How can a small protein hold a surface where oily side chains lie among charged ones? It has to cover the nonpolar patches while leaving the nearby acids and bases with either water or a partner. That is the problem posed by this site on the sulfurtransferase complex subunit TusB from Poribacteria bacterium, and the candidate is a 93-residue minibinder. All structures here are computer models, and every effect on binding is predicted from them, not measured.

Target sequence: MKVLHIVRRPDDAYAMEMIAAQDSSHDLRVAFIQDGVFRPTAPTATRYVVEEDCVARGVEAAAESVTHEQLVDLIFDSDRVISW

Starting binder: RRIRNLRVVVQFAPDDDDDDEPITAEDLLEAAREIVKIKDLDLDSLSDPSDAVRLRVPRFVARVFRRGDWLVFILRLRRRPHDLLAIVIGEID

The two are predicted to dock like this:
Amino acid sequence: MKVLHIVRRPDDAYAMEMIAAQDSSHDLRVAFIQDGVFRPTAPTATRYVVEEDCVARGVEAAAESVTHEQLVDLIFDSDRVISW
Amino acid sequence: RRIRNLRVVVQFAPDDDDDDEPITAEDLLEAAREIVKIKDLDLDSLSDPSDAVRLRVPRFVARVFRRGDWLVFILRLRRRPHDLLAIVIGEID
Repeated sequence: MKVLHIVRRPDDAYAMEMIAAQDSSHDLRVAFIQDGVFRPTAPTATRYVVEEDCVARGVEAAAESVTHEQLVDLIFDSDRVISW
Repeated sequence: RRIRNLRVVVQFAPDDDDDDEPITAEDLLEAAREIVKIKDLDLDSLSDPSDAVRLRVPRFVARVFRRGDWLVFILRLRRRPHDLLAIVIGEID
């Protein structure tokens, strides 16, 4: 099962605990948006940052960079989408 | 008539500096319906995301593009144009 988590806050410890608990039976992906691009860290998940949010904040992408359109592609490719 | 089953896929709350009026899913769907009414919107010319049309409607700025059988609306508040507010989709007939 492909699960996409969308995280908009830096240091969202609750979201990270839930993502870590979902572990290896799923294909876990995390897209960091808005202020989440400042701290794009997640256990065991494939990580993405939204390019537009990085540019707006003057931050270099610390994970694979995606546009809003590519984020739409991730959403359509996922079986479940959870936003925090 | 060409776009059916509009729905909000994702919505993000604005940070604490809201306008005193919450943004509902119906507000987002109404914005998408107004965009669909634009007579010159050529659905076949929107097949490449790099060619997305930028549109202004009440309260929102939108980028609109086609993805397969779907029309995709990336919506932002006019006052926060750098932060994604919502993604709305509709089926192309």

In the starting model, the binder's strands lie against a helical stretch of the target running from His68 to Phe76, while its loops reach the target's Ile6, Arg8, Gln34 and Arg57. Each step changes the binder and is compared with the best design so far.

Step 1. What happens with p.Arg67Pro and p.Trp70Tyr together?

Result: The pair is predicted to be severely damaging and is dropped. The binder's Arg67 formed a salt bridge with target Asp73 and, like its Trp70, rested on target Phe76. The variant cannot be placed reliably. Proline removes the charge and suits strands poorly, but the smaller ring at 70 may also matter.

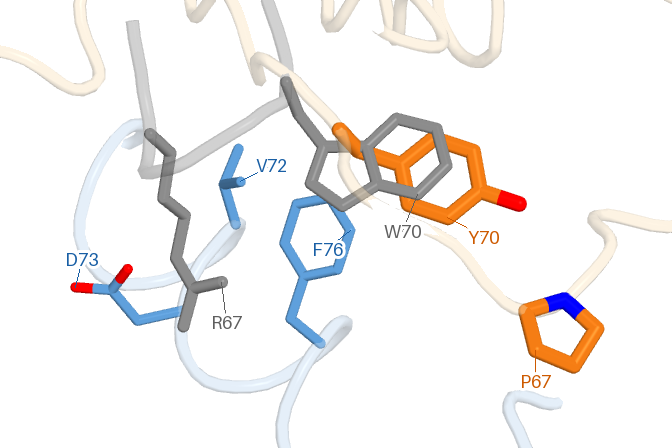
Changes p.Arg67Pro and p.Trp70Tyr, overlaid on the earlier pose near target Val72, Asp73 and Phe76, with old side chains gray, new ones orange and target residues blue. Only one of the repeated predictions is pictured each time, with dashes for its possible hydrogen bonds; the text follows the consensus of the predictions, so the two can differ.

Step 2. How does the binder take p.Phe12Glu, p.Phe65Lys, p.Val72Ile and p.Ile74Leu?

Result: The set is predicted to be damaging, so the starting design stays. Binder Phe12 lay against target Ile6, Arg8, Ile33 and Ser83, and the other three covered target His68, Glu69 and Val72. No dependable pose emerges. Replacing aromatic rings with charges plausibly spoils the packing, though no single change can be blamed.

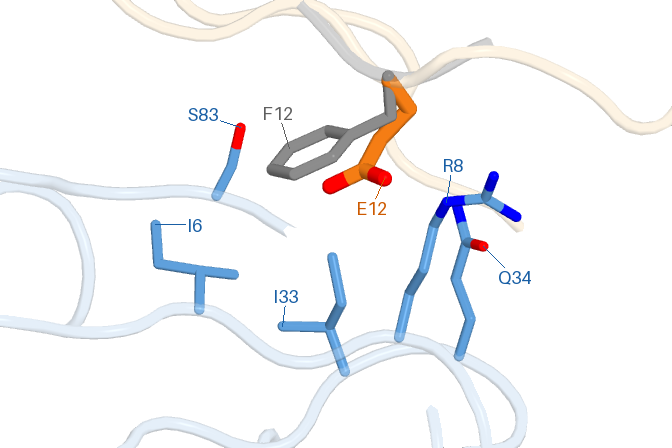
Change p.Phe12Glu, overlaid on the earlier pose near target Ile6, Arg8, Ile33 and Ser83.

Step 3. What does p.Ala13Pro do in a binder loop?

Result: It is predicted to be advantageous and is kept. Alanine only grazed target Arg8, whereas the proline's backbone makes a hydrogen bond to it. Binder Asp15 also gains a salt bridge with target Arg9. Proline restricts the backbone, so it may hold the loop in a shape that suits these arginines.

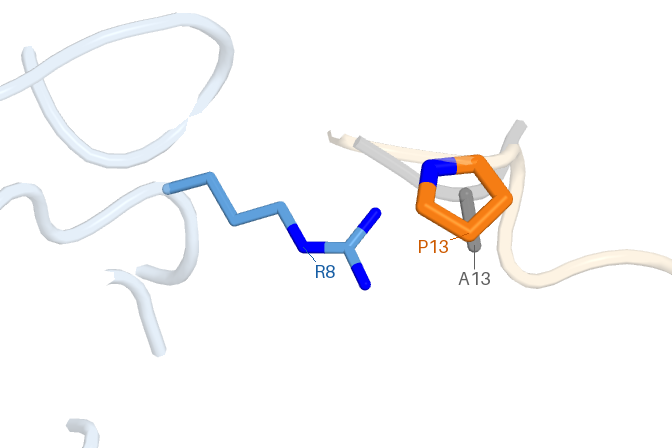
Change p.Ala13Pro beside target Arg8.

Step 4. What follows from p.Gln11Ser, p.Pro13Leu, p.Arg76Ala and p.Ile87Glu?

Result: Severe damage is predicted, and none is kept. Binder Gln11 made little contact, but Pro13 bonded to target Arg8, Arg76 to target Glu52 and His68, and Ile87 sat on target Val72. The variant's position is uncertain. Lost polar partners and an acid beside a nonpolar patch could each contribute.

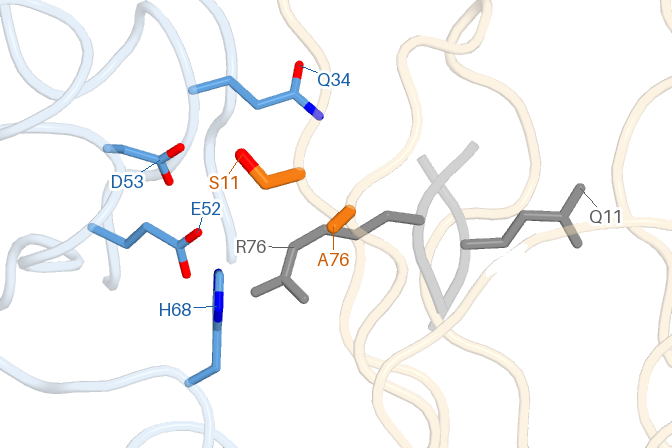
Changes p.Gln11Ser and p.Arg76Ala, overlaid on the earlier pose near target Gln34, Glu52, Asp53 and His68.

Step 5. How does p.Ile87Leu fare alone?

Result: This change is predicted to be damaging and is discarded. Both side chains lie against target Val72, so the contacts do not explain the loss. Isoleucine branches closer to the backbone, which may suit this strand position better.

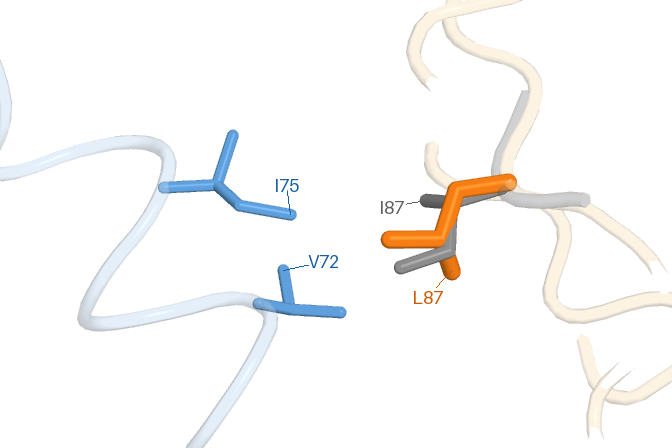
Change p.Ile87Leu near target Val72 and Ile75.

Step 6. And the same swap at another strand position, p.Ile74Leu?

Result: Here the prediction is advantageous, and Leu74 joins the best design so far. Isoleucine pressed on target His68 and Glu69, while leucine only brushes these and target Val72. Binder Phe12 also loses its packing on target Ser83. These lighter contacts offer no clear reason for the gain.

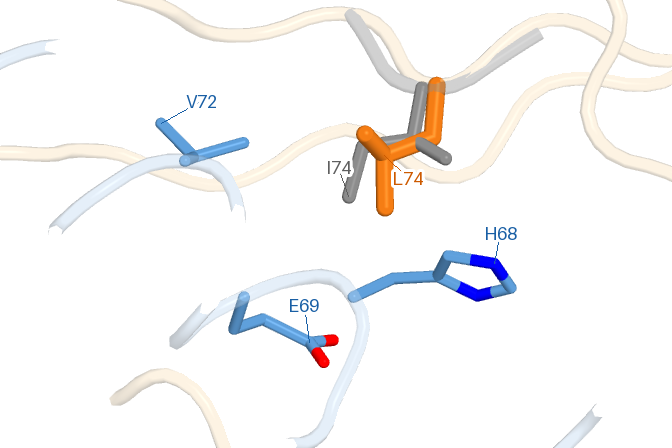
Change p.Ile74Leu near target His68, Glu69 and Val72.

Step 7. What comes of p.Phe12Trp with p.Asp15Gly?

Result: Together they are predicted to be damaging and are set aside. Tryptophan keeps the packing on target Ile6, Arg8 and Ile33 and adds a hydrogen bond to target Ser83. Glycine, however, gives up the salt bridges to target Arg8 and Arg9, and binder Pro13 now leans on Arg8 without its hydrogen bond. Those losses may outweigh the new bond, but tryptophan's own effect is unknown.

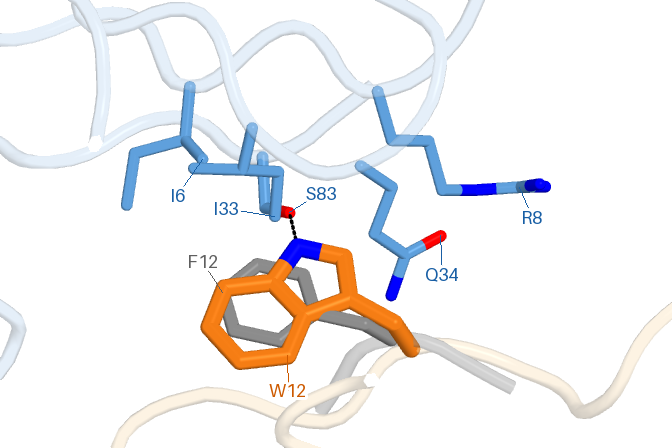
Change p.Phe12Trp among target Ile6, Arg8, Ile33 and Ser83.

Step 8. How do p.Pro49Leu, p.Arg63Lys, p.Arg76Glu and p.Leu84Phe work out?

Result: The combination is predicted to be damaging and is not adopted. Binder Leu49 settles on target Glu69, and Phe84 extends its packing from target His68 to Ile33 and Leu71. But Lys63 lacks the arginine's salt bridge to target Glu69, and Glu76 loses hold of target Glu52 and His68. Weaker pairing with this acidic region may cost more than the added packing returns.

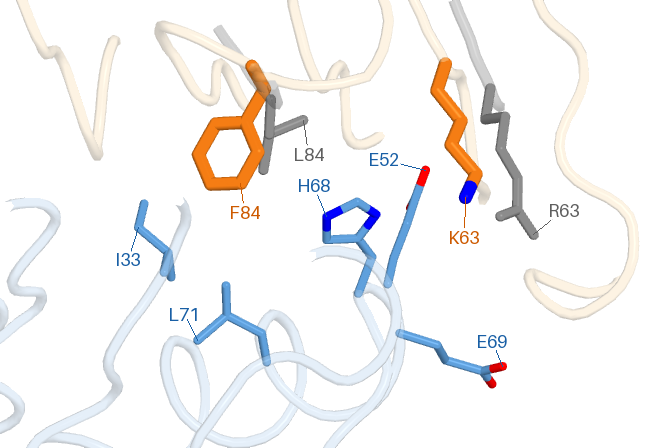
Changes p.Leu84Phe and p.Arg63Lys near target Ile33, Glu52, His68, Glu69 and Leu71.

Step 9. What is the effect of p.Phe12Tyr plus p.Asp83Leu?

Result: The predicted effect is severely damaging, so both are dropped. Binder Phe12 nestled against target Ile6, Arg8 and Ile33. Binder Asp83 touched target Gln34 and paired with Arg57, despite lying near the like-charged Asp53. With no trustworthy pose, both the added hydroxyl and the missing acid remain suspects.

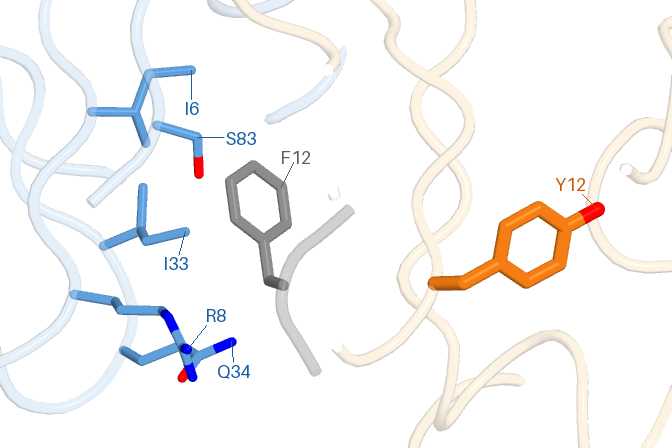
Change p.Phe12Tyr, overlaid on the earlier pose near target Ile6, Arg8, Ile33 and Ser83.

Step 10. What about p.Ser45Ala in a binder helix?

Result: It is predicted to be tolerated, with no real gain, and Ser45 stays. Neither residue keeps contact with the target, so the hydroxyl probably matters little to the interface.

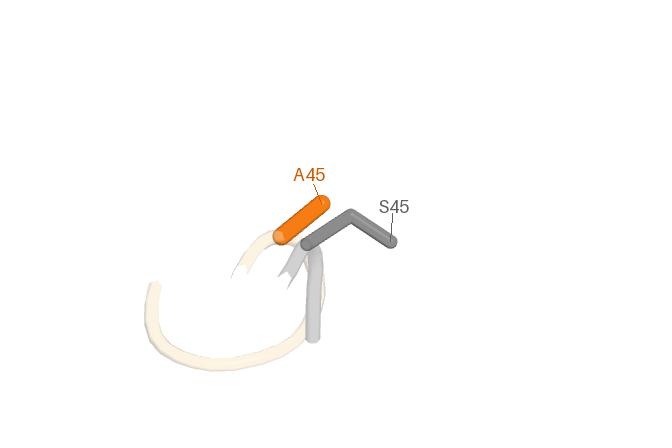
Change p.Ser45Ala, with no target residue close enough to be drawn.

Step 11. Where do p.Ala52Ile and p.Arg76Phe lead?

Result: The pair is predicted to be advantageous, and both are carried forward. Binder Ile52 reaches target Glu69, which alanine did not. Binder Phe76 lies against target His68, giving up the arginine's hydrogen bond there and its salt bridge to target Glu52. Binder His82 gains contacts with target Glu52 and Ala56, while Arg63 loses its bridge to target Glu69. Nonpolar cover for the histidine ring and the glutamate's carbon chain may repay these losses, though the credit cannot be divided.

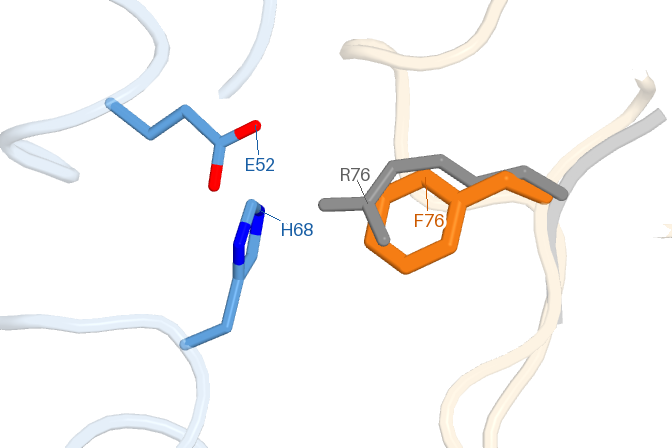
Change p.Arg76Phe near target Glu52 and His68.

Step 12. What do p.Ile23Val, p.Phe65Leu, p.Leu74Ile and p.Glu91Arg bring?

Result: An advantageous effect is predicted, making this the best design so far. Binder positions 23 and 91 stay clear of the target. Leu65 keeps target Val72 but releases Glu69, and the restored Ile74 spans target His68, Glu69 and Val72, where leucine packed only on His68. Binder Arg63 regains its bridge to Glu69, and Trp70 packs on target Phe76, though binder Ile87 and His82 each lose some contact. Since leucine was favored in step 6, the preference at 74 may depend on its neighbors, or the other changes may supply the gain.

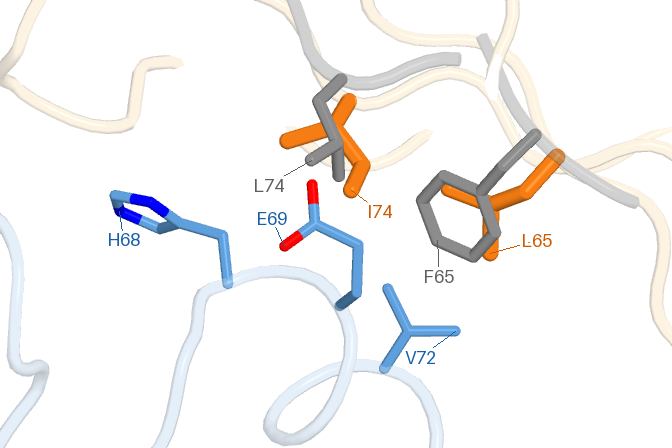
Changes p.Leu74Ile and p.Phe65Leu against target His68, Glu69 and Val72.

Step 13. Does p.Arg54Tyr make a difference?

Result: The swap is predicted to be tolerated but about neutral, and it is not kept. The arginine only skimmed target Glu69, and tyrosine makes no lasting contact. Without a salt bridge, there was probably little to lose.

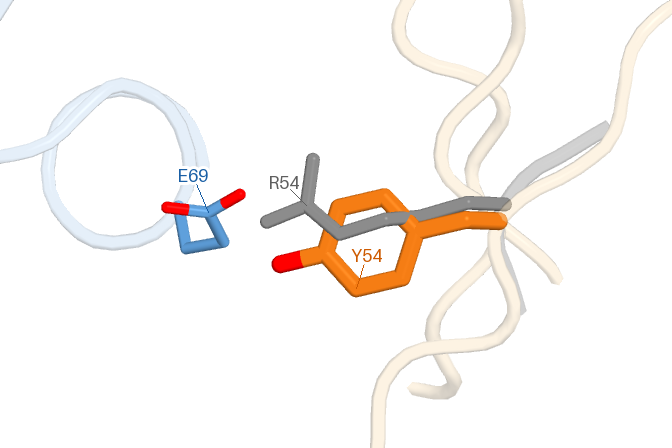
Change p.Arg54Tyr near target Glu69.

Step 14. How does the interface respond to p.Ile74Ala?

Result: This single change is predicted to be severely damaging, and Ile74 remains. Alanine loses the packing on target His68, Glu69 and Val72, and binder Arg67 slips off target Phe76. A methyl group probably leaves a gap that either isoleucine or leucine can occupy.

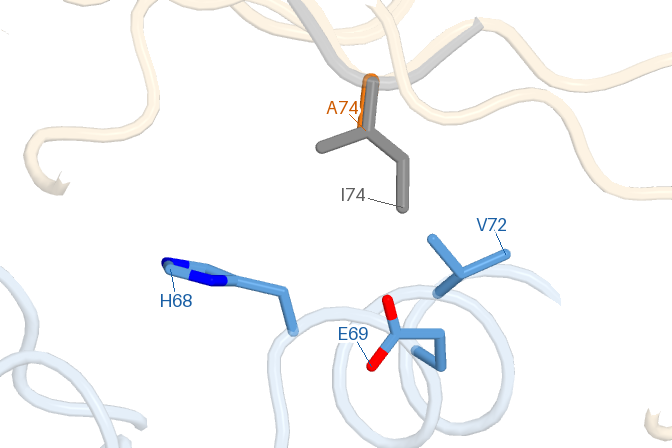
Change p.Ile74Ala facing target His68, Glu69 and Val72.

Step 15. What happens with p.Pro14Arg?

Result: The prediction is damaging, so proline stays. Both residues make only glancing contact with target Arg8, and arginine also brushes target Gln34. That explains little, but a looser loop or a positive charge near the target's arginines could be responsible.

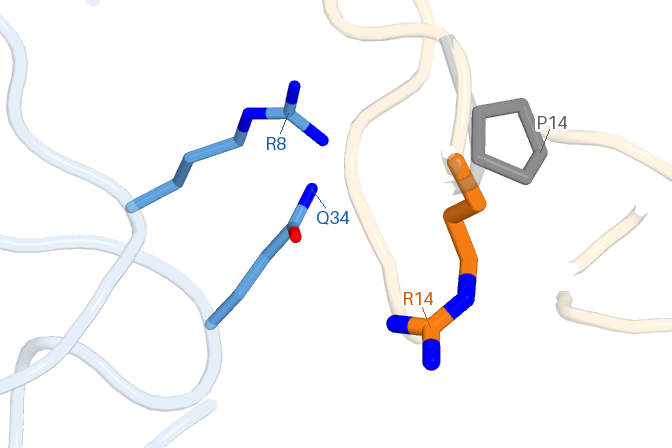
Change p.Pro14Arg near target Arg8 and Gln34.

Step 16. How do p.Phe12Leu, p.Ile52Thr, p.Arg63Asn and p.His82Asn fare?

Result: They are predicted to be severely damaging as a group and are discarded. Binder Phe12 occupied the patch around target Ile6 and Ile33, Ile52 covered target Glu69, Arg63 bridged target Glu52 and Glu69, and His82 met target Ala56. The model settles on no convincing arrangement, perhaps because smaller side chains weaken several regions at once.

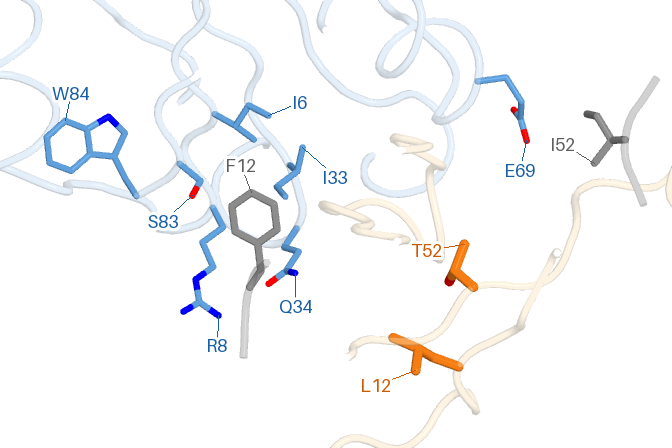
Changes p.Phe12Leu and p.Ile52Thr, overlaid on the earlier pose near target Ile6, Arg8, Ile33 and Glu69.

Step 17. What results from p.Phe12Tyr, p.Ile74Leu, p.Phe76Leu and p.Leu84Ala?

Result: Again the predicted outcome is severely damaging, and nothing is carried forward. Binder Ile74, Phe76 and Leu84 all lay against target His68, with Leu84 joining Phe12 on target Ile33. The new pose is unreliable. Thinner cover around His68 may contribute, as may Tyr12, which also featured in step 9 but is never tested alone.

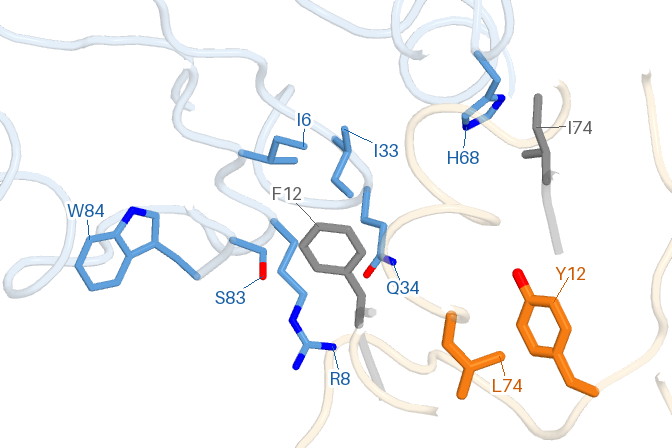
Changes p.Phe12Tyr and p.Ile74Leu, overlaid on the earlier pose near target Ile6, Arg8, Ile33 and His68.

The best design overall comes from step 12. It carries p.Ala13Pro, p.Ile23Val, p.Ala52Ile, p.Phe65Leu, p.Arg76Phe and p.Glu91Arg, with position 74 back at isoleucine. Its interface is modelled with confidence and is predicted to be far better than the starting one.

Final binder: RRIRNLRVVVQFPPDDDDDDEPVTAEDLLEAAREIVKIKDLDLDSLSDPSDIVRLRVPRFVARVLRRGDWLVFILFLRRRPHDLLAIVIGRID

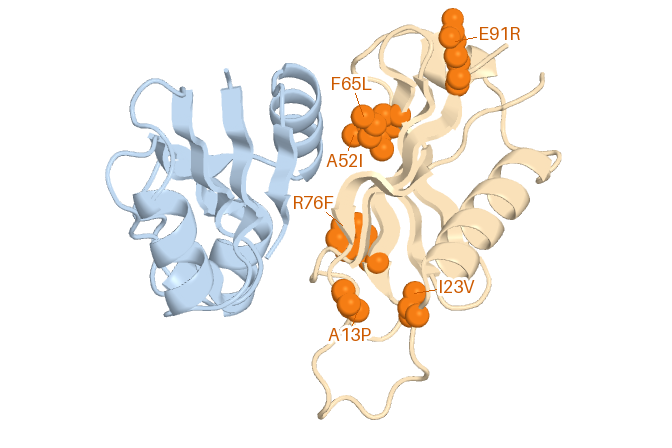
The final complex, with the target pale blue, the binder pale orange and side chains that differ from the start as orange spheres.

What does this target want? The predictions favor nonpolar cover along its helix. The clearest need is a sizeable aliphatic side chain at binder position 74, over target His68, Glu69 and Val72. Around it, binder Phe76 and Leu84 cover target His68, Ile52 covers target Glu69, Leu65 and Val72 meet the target's Val72, and Trp70 and Ile89 meet the target's Phe76.

In the binder's loop, the predictions favor proline at 13 and 14 beside target Arg8. Phe12, against target Ile6 and Ile33, is worth keeping, although it was only ever replaced alongside other changes. The favored design also pairs charges: binder Asp15 with target Arg9, Asp83 with target Arg57, Arg63 with target Glu52 and Glu69, and Arg67 with target Asp73.

The models argue against alanine at binder position 74, leucine at 87 and arginine at 14 and, less directly, against putting charges on nonpolar patches or removing salt bridges without compensating packing. Extra contacts alone do not ensure a better prediction.